A binder for this site faces a mostly nonpolar surface: target helices lined with leucine, phenylalanine, methionine and valine, interrupted by a few charged groups. It has to cover the nonpolar side chains closely without burying charges that lack a partner. The target is an inosine/uridine-preferring nucleoside hydrolase domain-containing protein from Fonsecaea.

Target sequence: MGQPYQDNKGTTHARSGNRTPFAEFNIWADPESARSVFQNPLLKAKTTLIPLDVTHQAYATPEVQRMLLNGINGPTRLRTMFNELLMFFAHKYAEVFGLNEGPPLHDPLAVAVLLGNHPDAAVRINFDDNGGERWDVDVVLEGEQIGRTVITKAMNGQGVKIPRTLDITKFWQTLEECLASADKVTGYMK

The starting design is a 63-residue minibinder with three helices.

Starting sequence: RYFSDFSDEEIKKNPKSAFYLYVIDMLADDIEEKFDPDDEDVKEVVEGLRKFAEQQYNKIKGL

Predicted starting complex, target first:
């Protein structure tokens, strides 16, 4: 996990750390605040960091693309446009990064963390932290690597949660349900 | 973006609506950026997505 910042912003599921554990985007702008969140003894235990290698487990493969396009009721204008966006990003990712399985959906994945602790299993998306692993996360405050995260295993079990994987099937199902709900507003015509 | 409008408690009450709001708002932005803005189908889809996002926003606020 040593290099979340090739400015491959797709790794950044972080938002402002004070309100949400997704504040990774703001690390470049305010690394002192980011470091404060990660090392705050009250906040770090409820902060979840989604690393790039986890977001790369959520590829929109051709099989996933077909499921999202068709849903239960067949294609819609919304789903067709979404599929075209996915194909556009898949082309860019294959050219630039060699990711031939499809584009990763990093931003929706970061927001899916909101569902990770939900008591209702129908809503919950499980994130695997290998039995509760916690990490000490530091942020470089000076120099050319300002904003870089430095991650070491927390020996006492206190620290930031960094999942190793997630329930990919449930994630895609939840995203499909989002599209199905939106279809009711945007209409079913092609 | 919208997350600054909500407290952590509001989001915890309706996390699925927050997920929907974020995803759909981003999708609408992407469609506006990548598709022909003068295409009537594009305009109608974006308008519908913004309306759907507003519905999710109101659910989070309890309206």
């Amino acid at each position: 996990m040593g290099q979340p910042y090739q400015d491959n912003k797709g790794t950044t599921h972080a938002r402002s750390g004070n309100r949400t554990p997704f504040a990774e985007f703001n690390i470049w702008a305010d690394p002192e605040s980011a470091r404060s969140v990660f090392q705050n003894p009250l906040l770090k235990a409820k902060t979840t960091l989604i690393p790039l290698d986890v977001t790369h487990q959520a590829y929109a493969t051709p099989e996933v693309q077909r499921m999202l396009l068709n849903g239960i009721n067949g294609p819609t204008r919304l789903r067709t446009m979404f599929n075209e966006l996915l194909m556009f990003f898949a082309h860019k990712y294959a050219e630039v990064f060699g990711l031939n399985e499809g584009p990763p959906l990093h931003d929706p994945l970061a927001v899916a963390v909101l569902l990770g602790n939900h008591p209702d299993a129908a809503v919950r998306i499980n994130f695997d932290d290998n039995g509760g692993e916690r990490w000490d996360v530091d942020v470089v405050l000076e120099g050319e690597q300002i904003g870089r995260t430095v991650i070491t295993k927390a020996m006492n079990g206190q620290g930031v949660k960094i999942p190793r994987t997630l329930d990919i099937t449930k994630f895609w199902q939840t995203l499909e349900e989002c599209l199905a709900s939106a279809d009711k507003v945007t209409g079913y015509m092609k | 973006r919208y997350f600054s409008d909500f407290s952590d408690e509001e989001i915890k009450k309706n996390p699925k609506s927050a997920f929907y709001l974020y995803v759909i708002d981003m999708l609408a932005d992407d469609i506006e950026e990548k598709f022909d803005p003068d295409d009537e189908d594009v305009k109608e889809v974006v308008e519908g997505l913004r309306k759907f996002a507003e519905q999710q926003y109101n659910k989070i606020k309890g309206l």

Every structure and every effect on binding here is computed, and none is measured. Each mutant is made from the best design so far, called the template, and compared with it.

## Mutant 1: Y22H, M26R, E44D

The Y22H/M26R/E44D mutant's predicted affinity for the target is maintained. On binder helix 2, Y22 touches the target's R15, D107 and V111, while the smaller histidine keeps only V111. Binder M26 rests against target D107, and arginine turns that contact into a salt bridge. On helix 3, D44 preserves the salt bridge of E44 with target R77. A new ion pair may offset the lost ring contacts, or neither may matter much. The starting design remains the template.

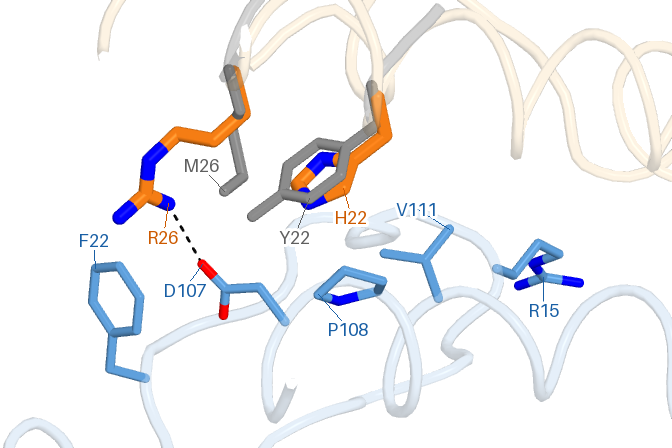
Y22H and M26R near target R15, F22, D107, P108 and V111, with old side chains gray, new ones orange and target residues blue. Each close-up shows one of several predicted models, with close polar atoms joined by dashes; a bond that most other predictions lack is treated as absent in the text.

## Mutant 2: Y20L, I24E

In the modelled complex, Y20L with I24E is an affinity-reducing pair of changes. Binder Y20 and I24 sit a turn apart on helix 2, both against target C178. The mutant has no reliably placed complex, so its contacts cannot be read. Removing a ring and putting a carboxylate beside a largely nonpolar cysteine could each be costly. Neither change is kept.

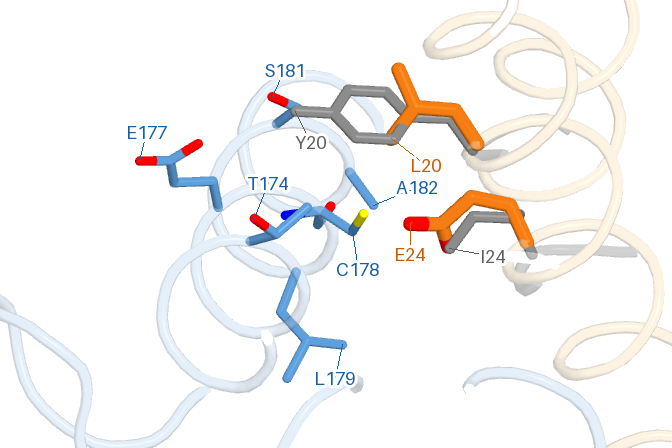
Y20L and I24E beside target T174, E177, C178, L179, S181 and A182.

## Mutant 3: E44D

Relative to the template, E44D alone is predicted to make an equivalent binder. Aspartate is one methylene shorter than glutamate but still reaches from helix 3 to target R77. This salt bridge apparently accepts either length of acid, and the template stays as it is.

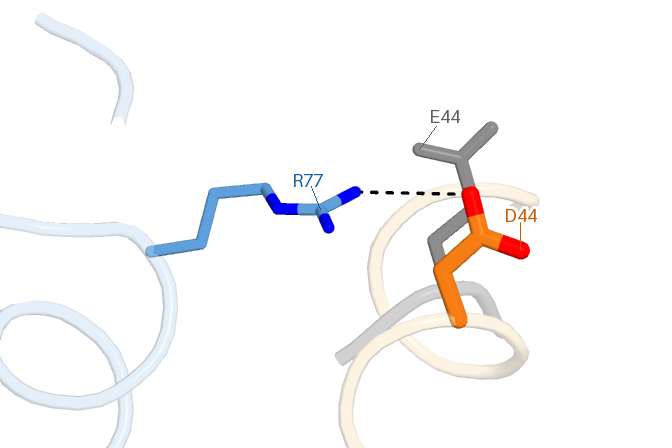
E44D next to target R77.

## Mutant 4: Y22G, L49P

My guess from the prediction is that Y22G with L49P weakens binding. Glycine removes the helix 2 ring that meets target R15, D107 and V111. Proline replaces a helix 3 leucine that touches target L78 and T186. The mutant's placement is too uncertain to give new contacts. Both residues tend to destabilize helices, glycine through flexibility and proline through a missing backbone hydrogen bond, so the fold itself may suffer. Both are dropped.

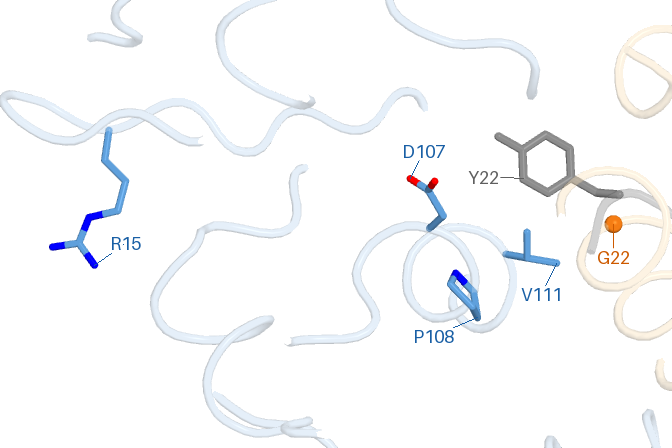
Y22G with target R15, D107, P108 and V111.

## Mutant 5: D8Q, V45E

Seemingly, the D8Q/V45E mutant's computed affinity is the same as the template's. On binder helix 1, glutamine loses the contact D8 makes with target R19. On helix 3, V45 lies against target R77, L78 and M81; glutamate forms a salt bridge with R77, keeps L78 and M81, and reaches T186.

Binder I24 and E44 also pick up target A182 and Y188, respectively, while binder V42 loses target M81 and binder L49 loses target T186. The acid is probably tolerated because an arginine is there to pair with it. The template is unchanged.

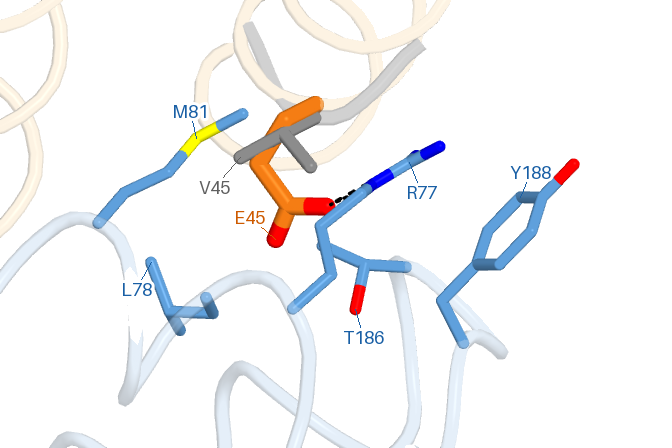
V45E among target R77, L78, M81, T186 and Y188.

## Mutant 6: K34L, L49K

The K34L/L49K mutant is compared with the template, and its predicted binding is judged far worse. Binder K34, at the end of helix 2, lies on target L85 and F88, where leucine would seem chemically reasonable. Binder L49 meets target L78 and T186, where lysine would bring a charge against a nonpolar neighbor. I suspect L49K, but the changes come together and the model cannot settle on a complex. Neither carries forward.

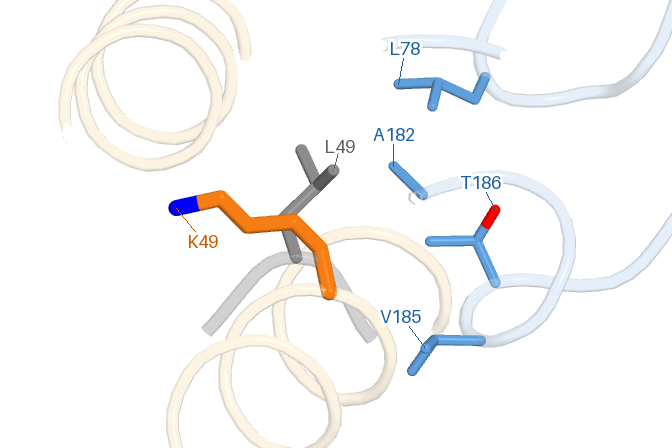
L49K, with the mutant laid onto the earlier design's pose, near target L78, A182, V185 and T186.

## Mutant 7: S7T, E10Q, K34N

With S7T, E10Q and K34N, modelled affinity holds about level. Binder positions 7, in a loop, and 10, on helix 1, have no persistent target contact before or after. The short, polar N34 keeps target L85 but no longer reaches F88, and binder D8 gains a salt bridge with target K46. Lysine is evidently not essential at position 34, though the template retains it.

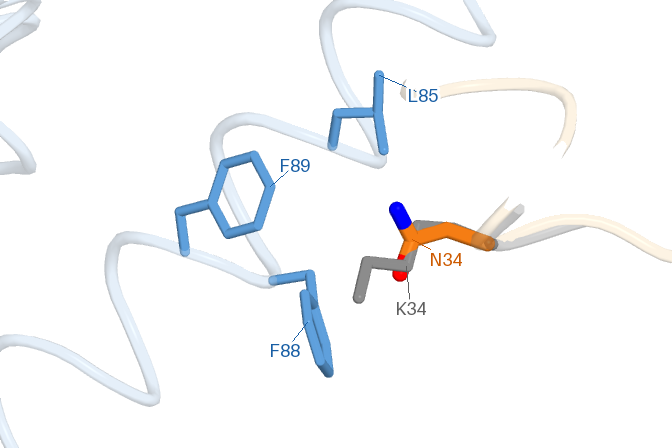
K34N beside target L85, F88 and F89.

## Mutant 8: F52L, Q55N

F52L and Q55N together are predicted to be affinity-neutral. On binder helix 3, F52 covers target S181, A182 and V185, and leucine keeps the last two. Binder Q55 only grazes target V185, and the shorter asparagine has no lasting contact. Elsewhere, binder V23 gains target L175 and binder M26 loses target D107. A smaller hydrophobe seems sufficient over this patch of small side chains, but the changes are not adopted.

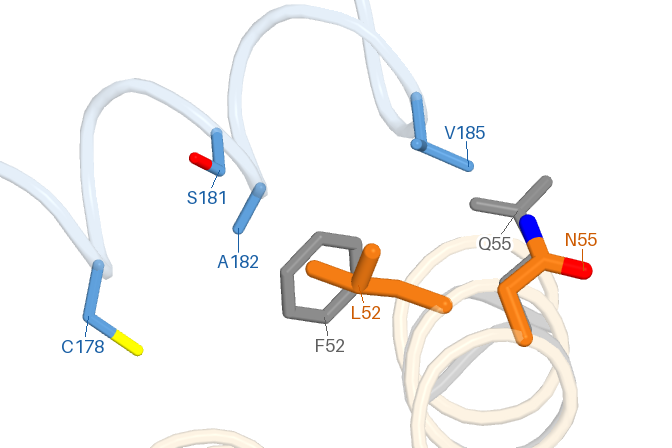
F52L and Q55N facing target C178, S181, A182 and V185.

## Mutant 9: A18K

Relative to the template, A18K makes a better binder in the prediction. On binder helix 2, A18 just brushes target V111 and L114, whereas lysine makes a real contact with L114. No salt bridge appears, so the useful part is probably its methylene chain, which can lie along a leucine while the charged tip stays in water. Binder F19 also gains target F171, and binder V23 gains target L175, suggesting a closer-seated helix. This mutant becomes the template.

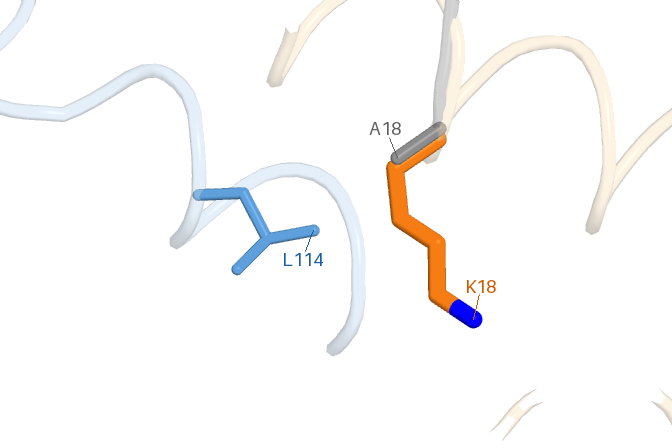
A18K alongside target L114.

## Mutant 10: D30M, F35M

My reading of the model is that D30M with F35M strengthens binding. Binder D30, on helix 2, holds a carboxylate against target L85; methionine keeps that contact and extends to target F89. In the following loop, M35 touches the same target residues as F35: M81, E84 and L85. Replacing an acid with a flexible hydrophobe on this nonpolar patch is the likelier cause, although neither change is tested alone. Both join the template.

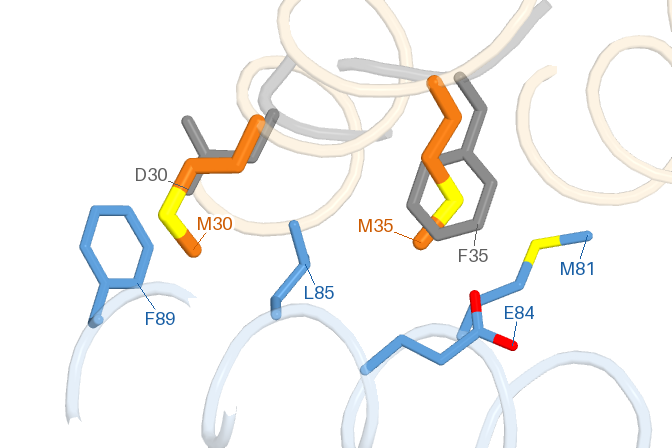
D30M and F35M against target M81, E84, L85 and F89.

## Mutant 11: F19M, L27Q

The F19M/L27Q mutant's affinity appears, by computation, to be far lower than the template's. Both positions lie on binder helix 2. F19 nestles among target P108, V111, A112, L115, F171 and T174, and L27 meets target L78 and F82. The mutant yields no dependable complex. Methionine may fill the pocket less well than a rigid ring, and glutamine would put a polar amide against hydrocarbon; their shares cannot be separated. Both are discarded.

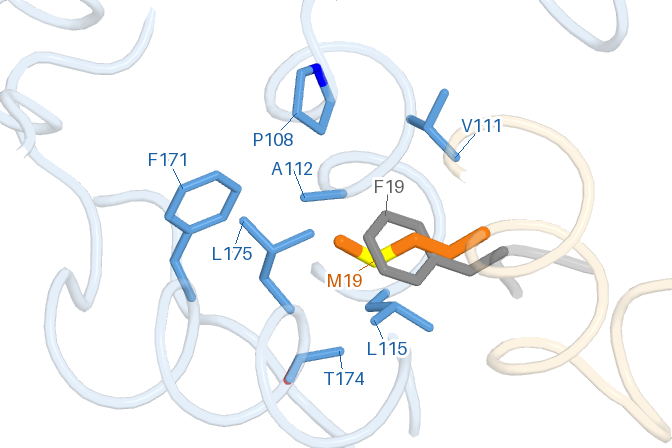
F19M amid target P108, V111, A112, L115, F171, T174 and L175.

## Mutant 12: K34Y, E44D, Q55M

For K34Y, E44D and Q55M together, predicted binding is judged worse than the template's. Tyrosine at the end of binder helix 2 keeps target L85 and F88 and adds F89. On helix 3, D44 holds the salt bridge with target R77, and M55 settles against target V185, which glutamine only skims. These contacts look favorable and do not explain the loss. The template stands.

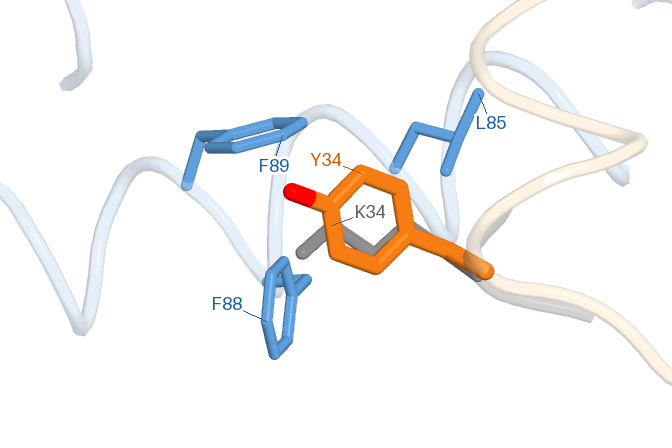
K34Y with target L85, F88 and F89.

## Mutant 13: F3E, F19V, Y20I

The F3E/F19V/Y20I mutant's computed affinity decreases sharply. Binder position 3, in the N-terminal loop, has no stable target contact as either residue. On helix 2, V19 keeps only target L115 from the phenylalanine's pocket and touches V123 instead, while I20 merely skims target C178 and S181.

The binder shifts: its D8 and I11 meet target P119, and I11 also meets target H118. Binder I11 and P15 both leave target L114, and P15 leaves target L115 too. Losing two neighboring rings plausibly unseats helix 2, though no single change is isolated. None is kept.

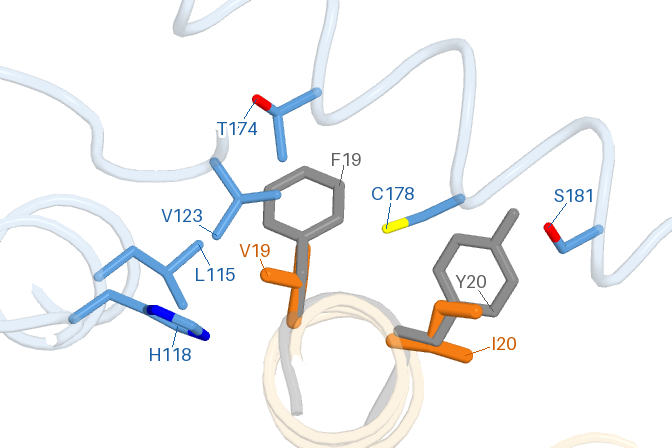
F19V and Y20I, with the old binder laid onto the new pose, near target L115, H118, V123, T174, C178 and S181.

## Mutant 14: K18A

In the predicted complex, K18A is a strongly affinity-reducing change. Restoring alanine on binder helix 2 leaves only a glancing contact with target L114, and binder F19 loses target P108. This mirrors mutant 9, now with M30 and M35 present, and supports the inference that the long side chain helps seat its aromatic neighbor. K18 stays.

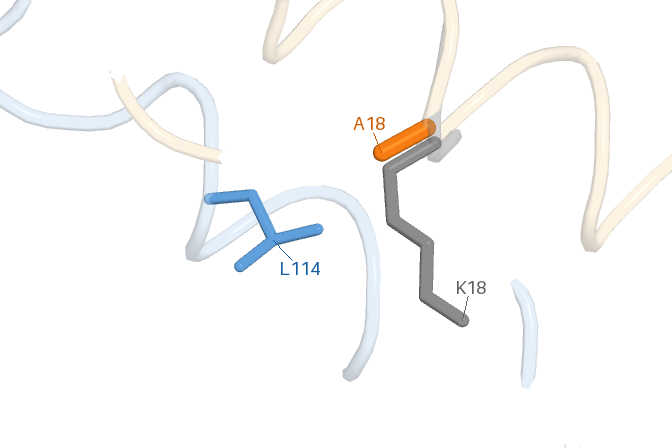
K18A alongside target L114.

## Mutant 15: F3N, K12A

Relative to the template, F3N with K12A is expected to bind about equally well. Neither binder position 3, in the N-terminal loop, nor position 12, on helix 1, holds a consistent target contact before or after, which probably explains the indifference. The template is retained.

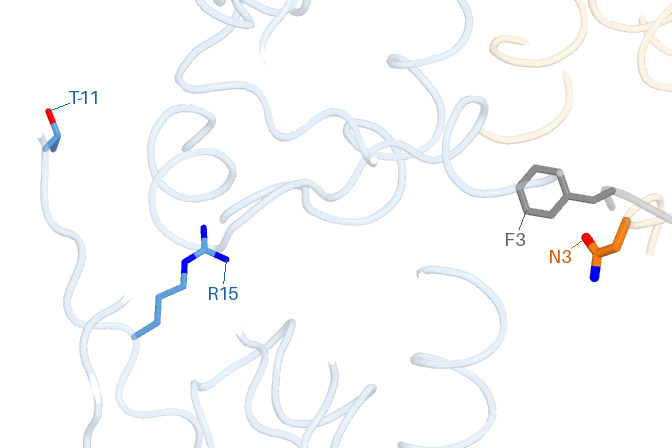
F3N near target T11 and R15.

## Mutant 16: R1P, K34Y, E44D

Going by the model, R1P with K34Y and E44D strengthens binding. The binder's first residue makes no regular target contact as arginine or proline. On helix 2, Y34 again adds target F89 to the lysine's L85 and F88, and on helix 3, D44 still pairs with target R77.

An aromatic ring suits two phenylalanines, but mutant 12 has the same Y34 and D44 on the same template and fares worse. The two differ only in carrying Q55M or R1P, and the contacts do not account for the reversal, so tyrosine cannot take the credit alone. All three changes enter the template.

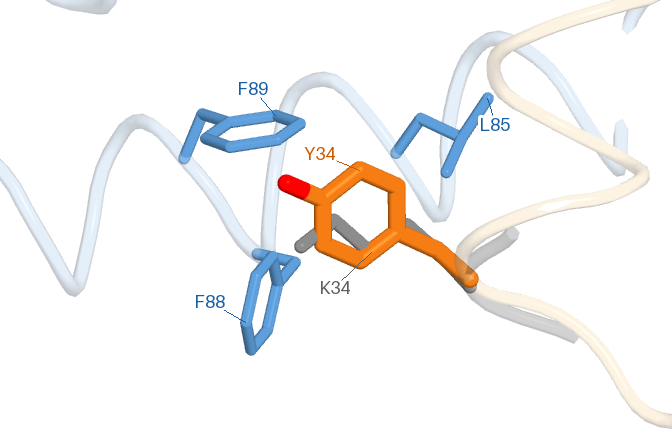
K34Y with target L85, F88 and F89.

## Mutant 17: D38E

Seemingly, D38E leaves predicted affinity the same as the template's. The residue sits in the loop between binder helices 2 and 3, and neither acid engages the target in a sustained way. D38 is left in place.

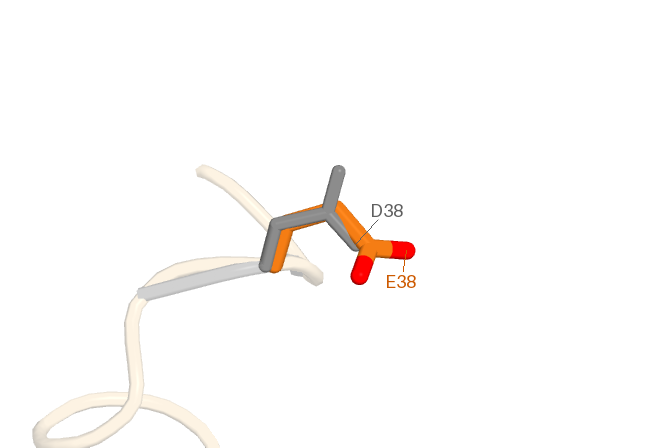
D38E, with no target residue close enough to be drawn.

## What this target wants

The best design overall is mutant 16, carrying R1P, A18K, D30M, K34Y, F35M and E44D. Its interface is modelled with confidence, and it is predicted to bind far better than the starting design.

Final sequence: PYFSDFSDEEIKKNPKSKFYLYVIDMLADMIEEYMDPDDEDVKDVVEGLRKFAEQQYNKIKGL

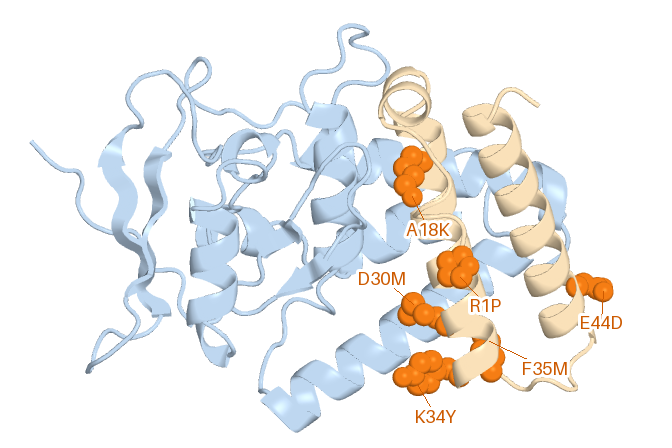
The whole final complex, with the target pale blue, the binder pale orange and side chains that differ from the start as orange spheres.

The predictions favor a long nonpolar face on binder helix 2. Best supported is a long side chain at binder position 18, here lysine, against target L114. Beside it, the favored designs keep binder F19 in the pocket around target V111, L115 and F171, binder Y20, V23 and I24 over target C178, and binder L27 on target L78 and F82. Binder M30, Y34 and M35 cover target M81, L85, F88 and F89, although their individual contributions are unresolved.

On binder helix 3, the predictions favor keeping L49 against target L78 and a hydrophobe at position 52 over target A182 and V185. Binder acids at 41 and 44 pair with target R77, and either acid serves at 44.

Extra salt bridges and changes confined to positions away from the interface bring no clear predicted gain. The predictions disfavor alanine at binder position 18 and, on evidence from combined changes only, losing the rings at 19 and 20, polar or charged residues at 24, 27 and 49, and glycine or proline within the contacting helices.